# A helical minibinder against a MarR family regulator

The target was a MarR family winged helix-turn-helix transcriptional regulator, or possibly one domain of it.

Target sequence: MVSQAGPRDALVTAVENDVVAFGQRSRSGQARLAHQASTELTLAAYRILVQVAADKQCRITDLAAGFEVGKPTMSRQVVSLETLGLVDRRPDPLDGRGVLVSLSPAGKRLLRKARTIRHQWVDILLLGFDDEEAAEFARLFHRFVTRPTAYGDD

The site lay mainly on two helical stretches of the target, one near each end of its chain. The binder was a 64-residue minibinder that faced them with helices 1 and 3.

Starting binder sequence: SEEKHEEVRQMFRFSAGMLFGDKIDSPEGKEFMRKGEEILDRIKDPEEAKRELLRLFRDYLRSQ

A model of the two together, with the target as the first chain:
């Protein structure tokens, strides 16, 4: 059977490839940011910090569920972050065996610096566009990334 | 301040490293680094240095 991808199929393929490539580049950039802040900070630990910041305060069990890892694994990651001085742990007053995690002042500063660096990196990437192109990209990209997907509306 | 200027320098080195990757040690990467370090050595005001560094990035990206 001989068939030729139509113009739409070619466009879909190009976008698909770029989404995959951008995801890989973003993970690599986040890993570099984490390492720059502390040579002992892994990408996985950095992502946990970001989640703690988003929730202001988290239960370890909720973090474990969200990252789809076992509680012992998450507990070790949180202890590692506490050893680095980036989070504080305290007993959950509503669950005697539970632990609550929040950012320390140092953790907040680290994430603030990381956000500044990421903002500048996006600024640099947009410098390859003129102003009209950048505005159009921002509009279209927002529309693209804010659509719900069949995989997950999470 | 000297602290903020040093932060701009570290930001430049980080961003250039991400832009060039393995090619940071190529003649092109070395020239880009040389230009950025010269800007940082000449312009001590952190905000002015940052603006000139962003211009360096823009000129490079648009030439590609």
């Amino acid at each position: 059977m001989v068939s030729q991808a139509g113009p739409r199929d070619a466009l879909v393929t190009a976008v698909e490839n770029d989404v995959v490539a951008f995801g890989q580049r973003s993970r690599s950039g986040q890993a570099r940011l984490a390492h720059q802040a502390s040579t002992e900070l892994t990408l996985a630990a950095y992502r946990i910090l970001v989640q703690v910041a988003a929730d202001k305060q988290c239960r370890i069990t909720d973090l474990a569920a969200g990252f789809e890892v076992g509680k012992p694994t998450m507990s070790r990651q949180v202890v590692s972050l506490e050893t680095l001085g980036l989070v504080d742990r305290r007993p959950d007053p509503l669950d005697g065996r539970g632990v609550l995690v929040s950012l320390s002042p140092a953790g907040k500063r680290l994430l603030r610096k990381a956000r500044t660096i990421r903002h500048q990196w996006v600024d640099i990437l947009l410098l390859g566009f003129d102003d009209e192109e950048a505005a159009e990209f921002a509009r279209l990209f927002h529309r693209f990334v804010t659509r719900p997907t069949a995989y997950g509306d999470d | 301040s000297e602290e903020k200027h040093e932060e701009v320098r570290q930001m430049f080195r980080f961003s250039a490293g991400m832009l060039f990757g393995d090619k940071i040690d190529s003649p092109e990467g070395k020239e880009f680094m040389r230009k950025g370090e010269e800007i940082l050595d000449r312009i001590k005001d952190p905000e002015e240095a940052k603006r000139e560094l962003l211009r360096l990035f823009r000129d490079y990206l648009r030439s590609q």

All structures were generated by a model, and the effects on binding were predicted from them, not measured.

At the start, binder helix 1 placed M11, F14, S15 and M18 against a surface formed by target G29, R32, L33, I117, Q120 and W121. On binder helix 3, L54, F57, R58 and L61 covered target I124 and L127, and R62 hydrogen-bonded to the backbone of L127. Each variant was made from and compared with the reference, the best design up to that point. Edits always refer to binder residues.

## The two contact helices

The first variant combined S15V, L19M and K50Y, and predicted affinity stayed about level. V15 kept serine's contact with target W121 and reached I124, while M19 lost leucine's faint touch on W121. Lysine 50 had only grazed target Q120, whereas tyrosine rested against it and hydrogen-bonded to D123. Elsewhere, binder M18 gained target R25 and binder M11 lost I117. Gains and losses may have cancelled, and the starting design remained the reference.

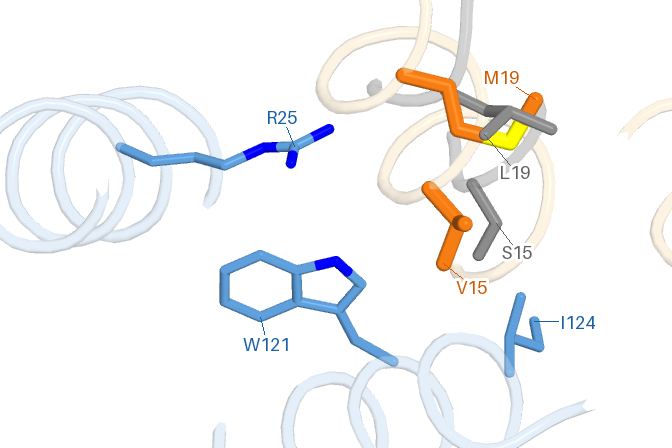
S15V and L19M near target R25, W121 and I124, with old side chains in gray, new ones in orange and target residues in blue. Only one of the repeated predictions is pictured each time, with dashes for its possible hydrogen bonds; the discussion ignores those that don't recur across predictions.

Together, F14Q, R58E and L61I were predicted to weaken binding. F14 had lain against target R32, L33 and I117, R58 against L127, and L61 against I124. The variant could not be placed reliably, so its contacts were unknown. It had traded an aromatic ring for a polar amide, reversed a charge and reshaped a hydrophobic side chain, and any of these could have been responsible.

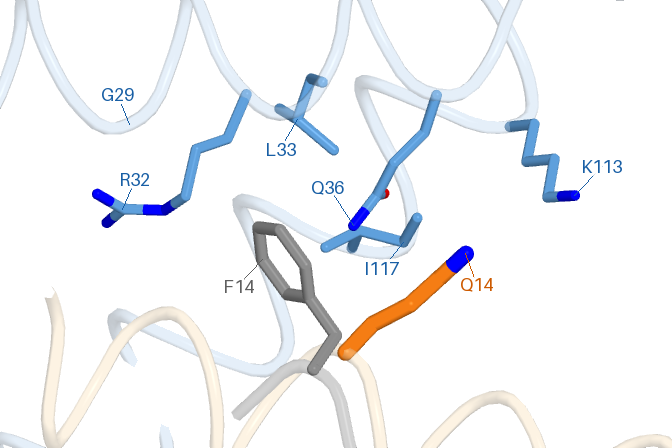
F14Q with target G29, R32, L33, Q36, K113 and I117.

With L19F, L61S and R62A, predicted affinity fell, and the binding arrangement was uncertain. Serine offered little to replace L61's nonpolar contact with target I124, and alanine could not make R62's side-chain hydrogen bond to the L127 backbone. Phenylalanine also added bulk where L19 had just brushed W121. The three effects could not be separated.

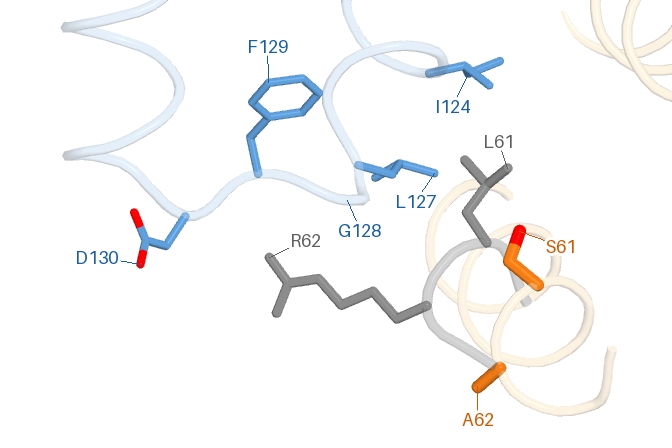
L61S and R62A with target I124, L127, G128, F129 and D130.

F57I alone was computed to be unfavorable. The phenylalanine had rested on target I124, and with isoleucine the model found no dependable placement for the binder. Both side chains are hydrophobic, which suggested that the reach or flat shape of the ring mattered too.

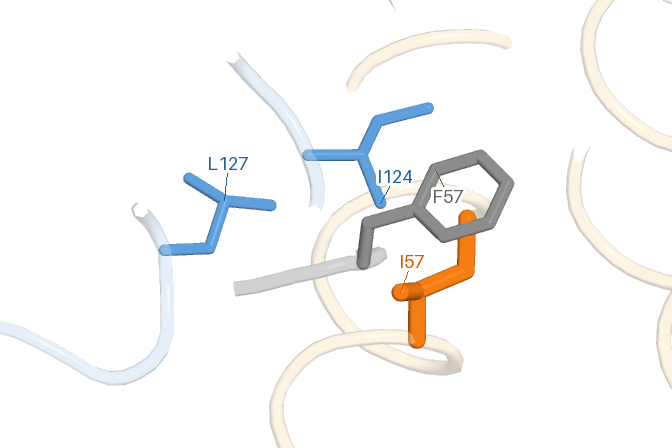
F57I beside target I124 and L127.

The modelled interface improved with M11W. Methionine had contacted target I117 and Q120, while tryptophan lay against I124, and binder S15 loosened its contact with W121. The broad indole ring may have helped cover I124, a nonpolar side chain that helix 3 already approached. M11W was carried forward into the new reference.

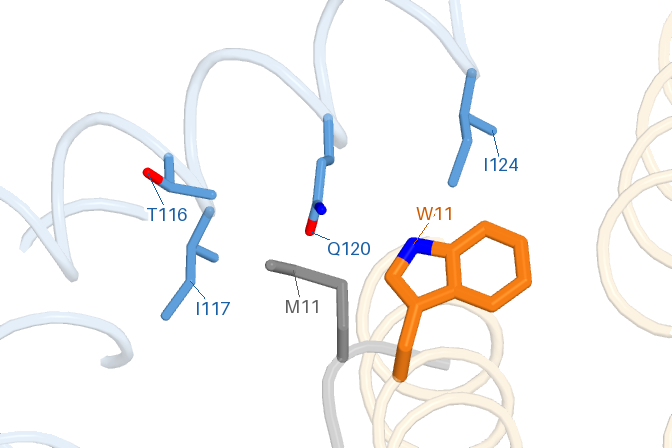
M11W with target T116, I117, Q120 and I124.

## The surface from W121 to the adjoining loop

A variant carrying R58N, L61I and R62T was predicted to bind far more weakly. In the reference, R58 lay along target L127, L61 met I124, and R62 rested on G128 while hydrogen-bonding to the backbone of L127 and F129. Arginine suits such a spot because its long chain can lie on nonpolar surface while its tip donates hydrogen bonds. Asparagine and threonine lack that reach, a plausible cause, though L61I may have contributed. No trustworthy complex emerged to settle the matter.

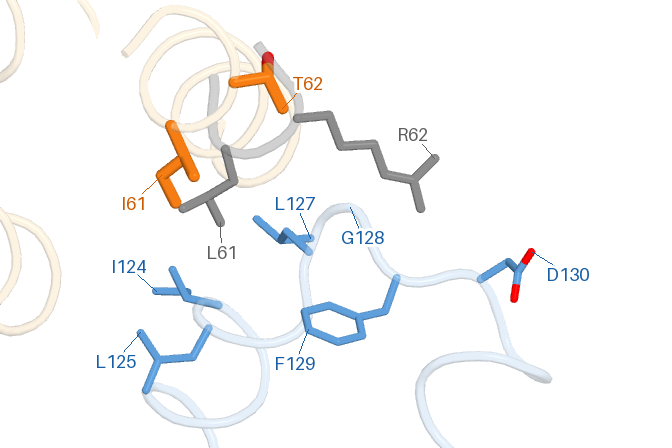
L61I and R62T with target I124, L125, L127, G128, F129 and D130.

Predicted affinity fell steeply with L19R. In this reference L19 sat against target W121, and the arginine variant had no well-defined position on the target. Since methionine had been tolerated in the first variant without a steady contact, the likelier problem was a positive charge introduced near W121, I124 and L125.

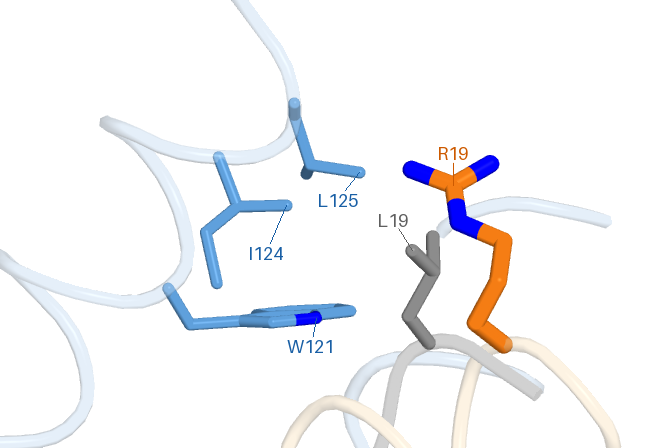
L19R near target W121, I124 and L125.

## The binder's periphery and the patch around I124

R55L was predicted to strengthen binding. Neither arginine nor leucine held a steady contact with the target, so the contacts did not explain the gain. Leucine favors helices and might have steadied helix 3 next to L54, but that was conjecture. The edit joined M11W in the reference.

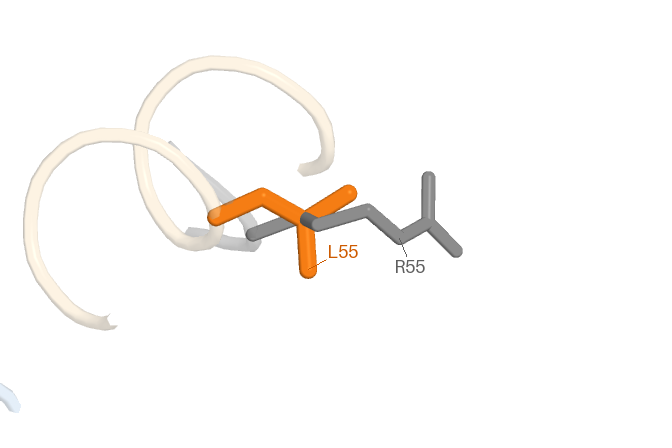
R55L, with no target residue close enough to be drawn.

K30R left the modelled interface about as good as before. The edit kept a positive charge on binder helix 2, where neither side chain engaged the target. It was not retained.

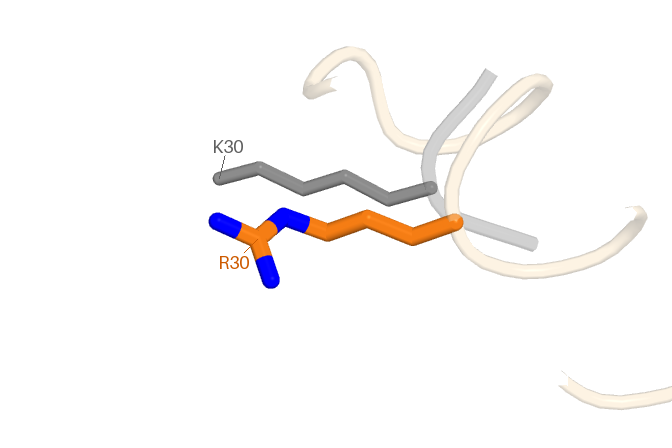
K30R, with no target residue within drawing range.

With F57W, the modelled interface deteriorated sharply. Tryptophan still contacted target I124, as phenylalanine had, so the contacts alone gave no reason for the loss. Taken with F57I, the result suggested a space closely fitted to phenylalanine, where a larger ring might disturb the way helix 3 settled.

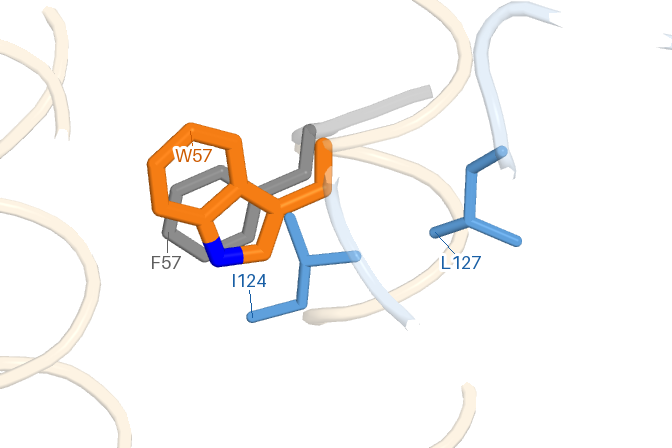
F57W beside target I124 and L127.

E3K made no appreciable difference to predicted affinity. It reversed a charge near the start of binder helix 1, but neither glutamate nor lysine had a lasting contact with the target. The reference was unchanged.

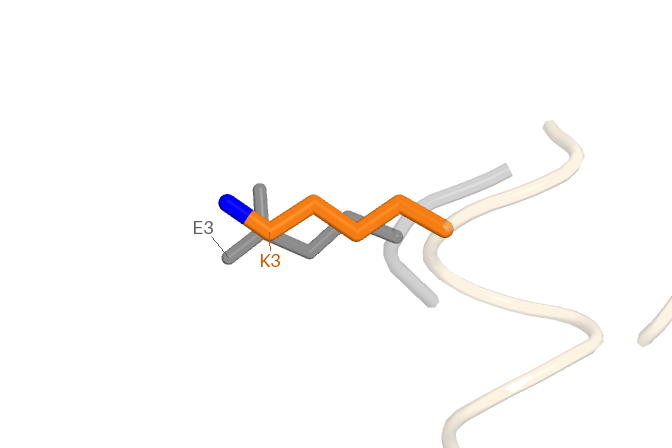
E3K, with no target residue near enough to appear.

F57K was computed to be strongly unfavorable, and the binder could no longer be positioned with confidence. The edit replaced the ring on target I124 with a flexible, charged side chain, which is costly to bury against nonpolar surface. Phenylalanine had now been preferred over a smaller, a larger and a charged replacement.

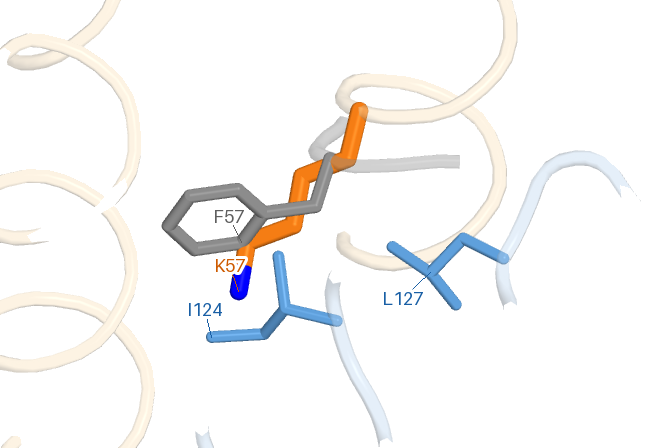
F57K beside target I124 and L127.

Predicted binding was essentially unchanged by E47D. The edit shortened an acidic side chain on binder helix 3 that made no steady target contact in either form. It was not carried forward from this variant.

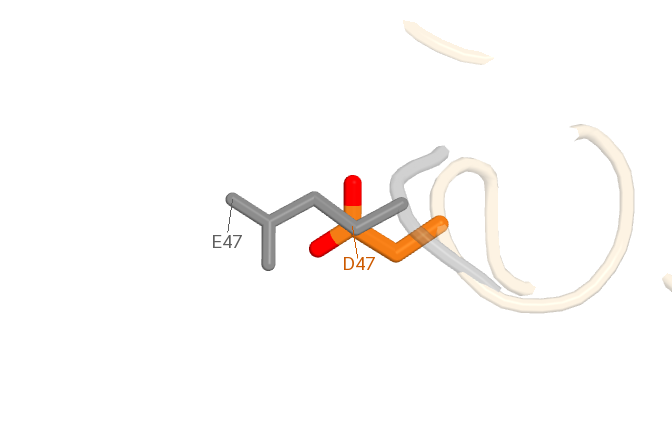
E47D, with no target residue close enough to be shown.

## Contacts around Q120 and W121

The K50L variant was predicted to bind more weakly. Lysine had only skimmed target Q120, and leucine made no steady contact. So faint a contact hardly explained the loss. This edge may have suited a long side chain with a polar tip, which would also fit the tyrosine tolerated in the first variant.

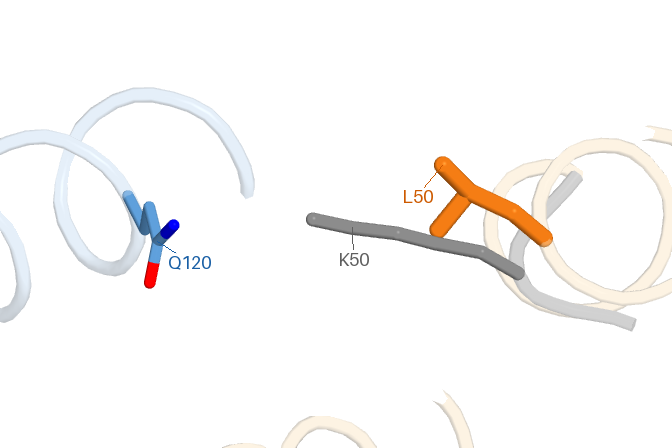
K50L near target Q120.

The combination of Q10E, M18F and M33Y lowered predicted affinity. Binder positions 10 and 33 had no steady target contact before or after. M18 had touched target G29, R32 and W121, and phenylalanine kept G29 and W121 but lost R32. Flexible methionine may have followed this surface better than a rigid ring, although indirect effects of the other two edits could not be excluded.

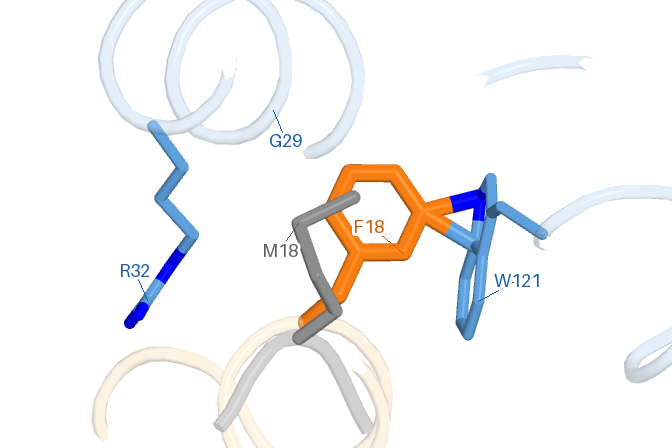
M18F with target G29, R32 and W121.

S15T was predicted to weaken binding. Threonine sat more firmly against target W121 and I124, which serine had only brushed, and the backbone of binder G17 gained a hydrogen bond to target R32. However, binder W11 lost its contact with I124, and binder L54 lost L127. The added methyl group may have shifted the binder, improving the local fit at the expense of other hydrophobic contacts.

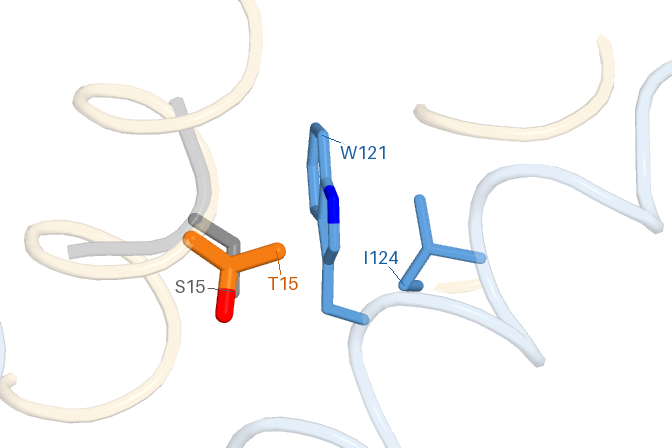
S15T with target W121 and I124.

Predicted affinity rose when E3K, S15N and E47D were made together. Binder positions 3 and 47 still had no steady target contact. N15 lay against target W121 and I124, closer than serine, and unlike threonine it left the W11 and L54 contacts in place. Asparagine branches farther from the backbone, which may have let it fill the gap without displacing its neighbors. E3K and E47D had each been neutral alone, making S15N the likeliest contributor, but it was never tested by itself. All three edits were kept.

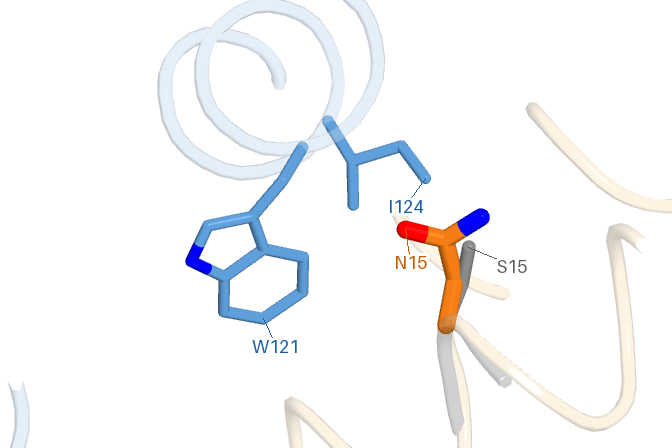
S15N with target W121 and I124.

## The resulting complex

That last variant was the best overall. It carried E3K, M11W, S15N, E47D and R55L, had a confidently modelled interface, and was predicted to bind far more tightly than the starting design.

Final binder sequence: SEKKHEEVRQWFRFNAGMLFGDKIDSPEGKEFMRKGEEILDRIKDPDEAKRELLLLFRDYLRSQ

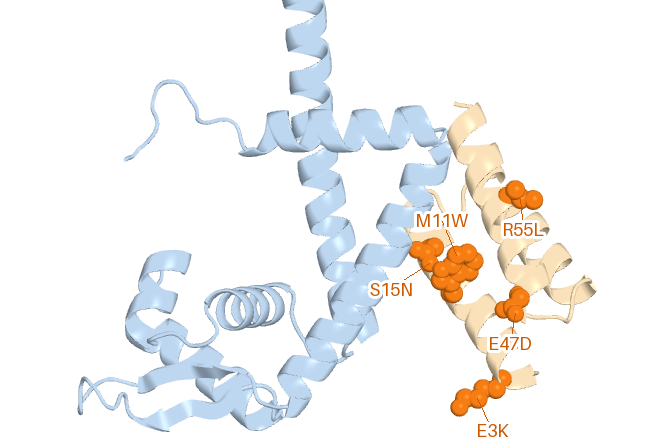
The whole final complex, with the target in pale blue, the binder in pale orange and side chains that differ from the start as orange spheres.

## What the target wanted from a binder

The predictions favored a mostly nonpolar face centered on target I124, contacted by binder W11, N15, F57 and L61. Tryptophan was preferred to methionine at 11, and phenylalanine to every alternative tried at 57. The best design had asparagine at 15, against both W121 and I124.

Along helix 1, the favored design used aromatic F14 against target R32, L33, Q36 and I117, and flexible M18 against G29, R32 and W121. Uncharged L19 also met W121, and the backbones of M18 and L19 hydrogen-bonded to target R25. On helix 3, L54 and R58 covered target L127, L61 extended to L125, and the long side chain of R62 hydrogen-bonded to the backbone of L127 and F129. Positions 14, 18, 58, 61 and 62 were edited only in combinations, so their individual requirements were less certain.

The predictions argued most strongly against positive charge at 19 or 57, a larger ring at 57, and the combined replacement of R58, L61 and R62. They also disfavored threonine at 15, leucine at 50 and isoleucine at 57. Away from the contacts, the edits at 3, 30 and 47 were neutral on their own, while leucine was favored at 55. Added contacts at one position were not enough for a predicted gain, and had to be weighed against what the rest of the interface lost.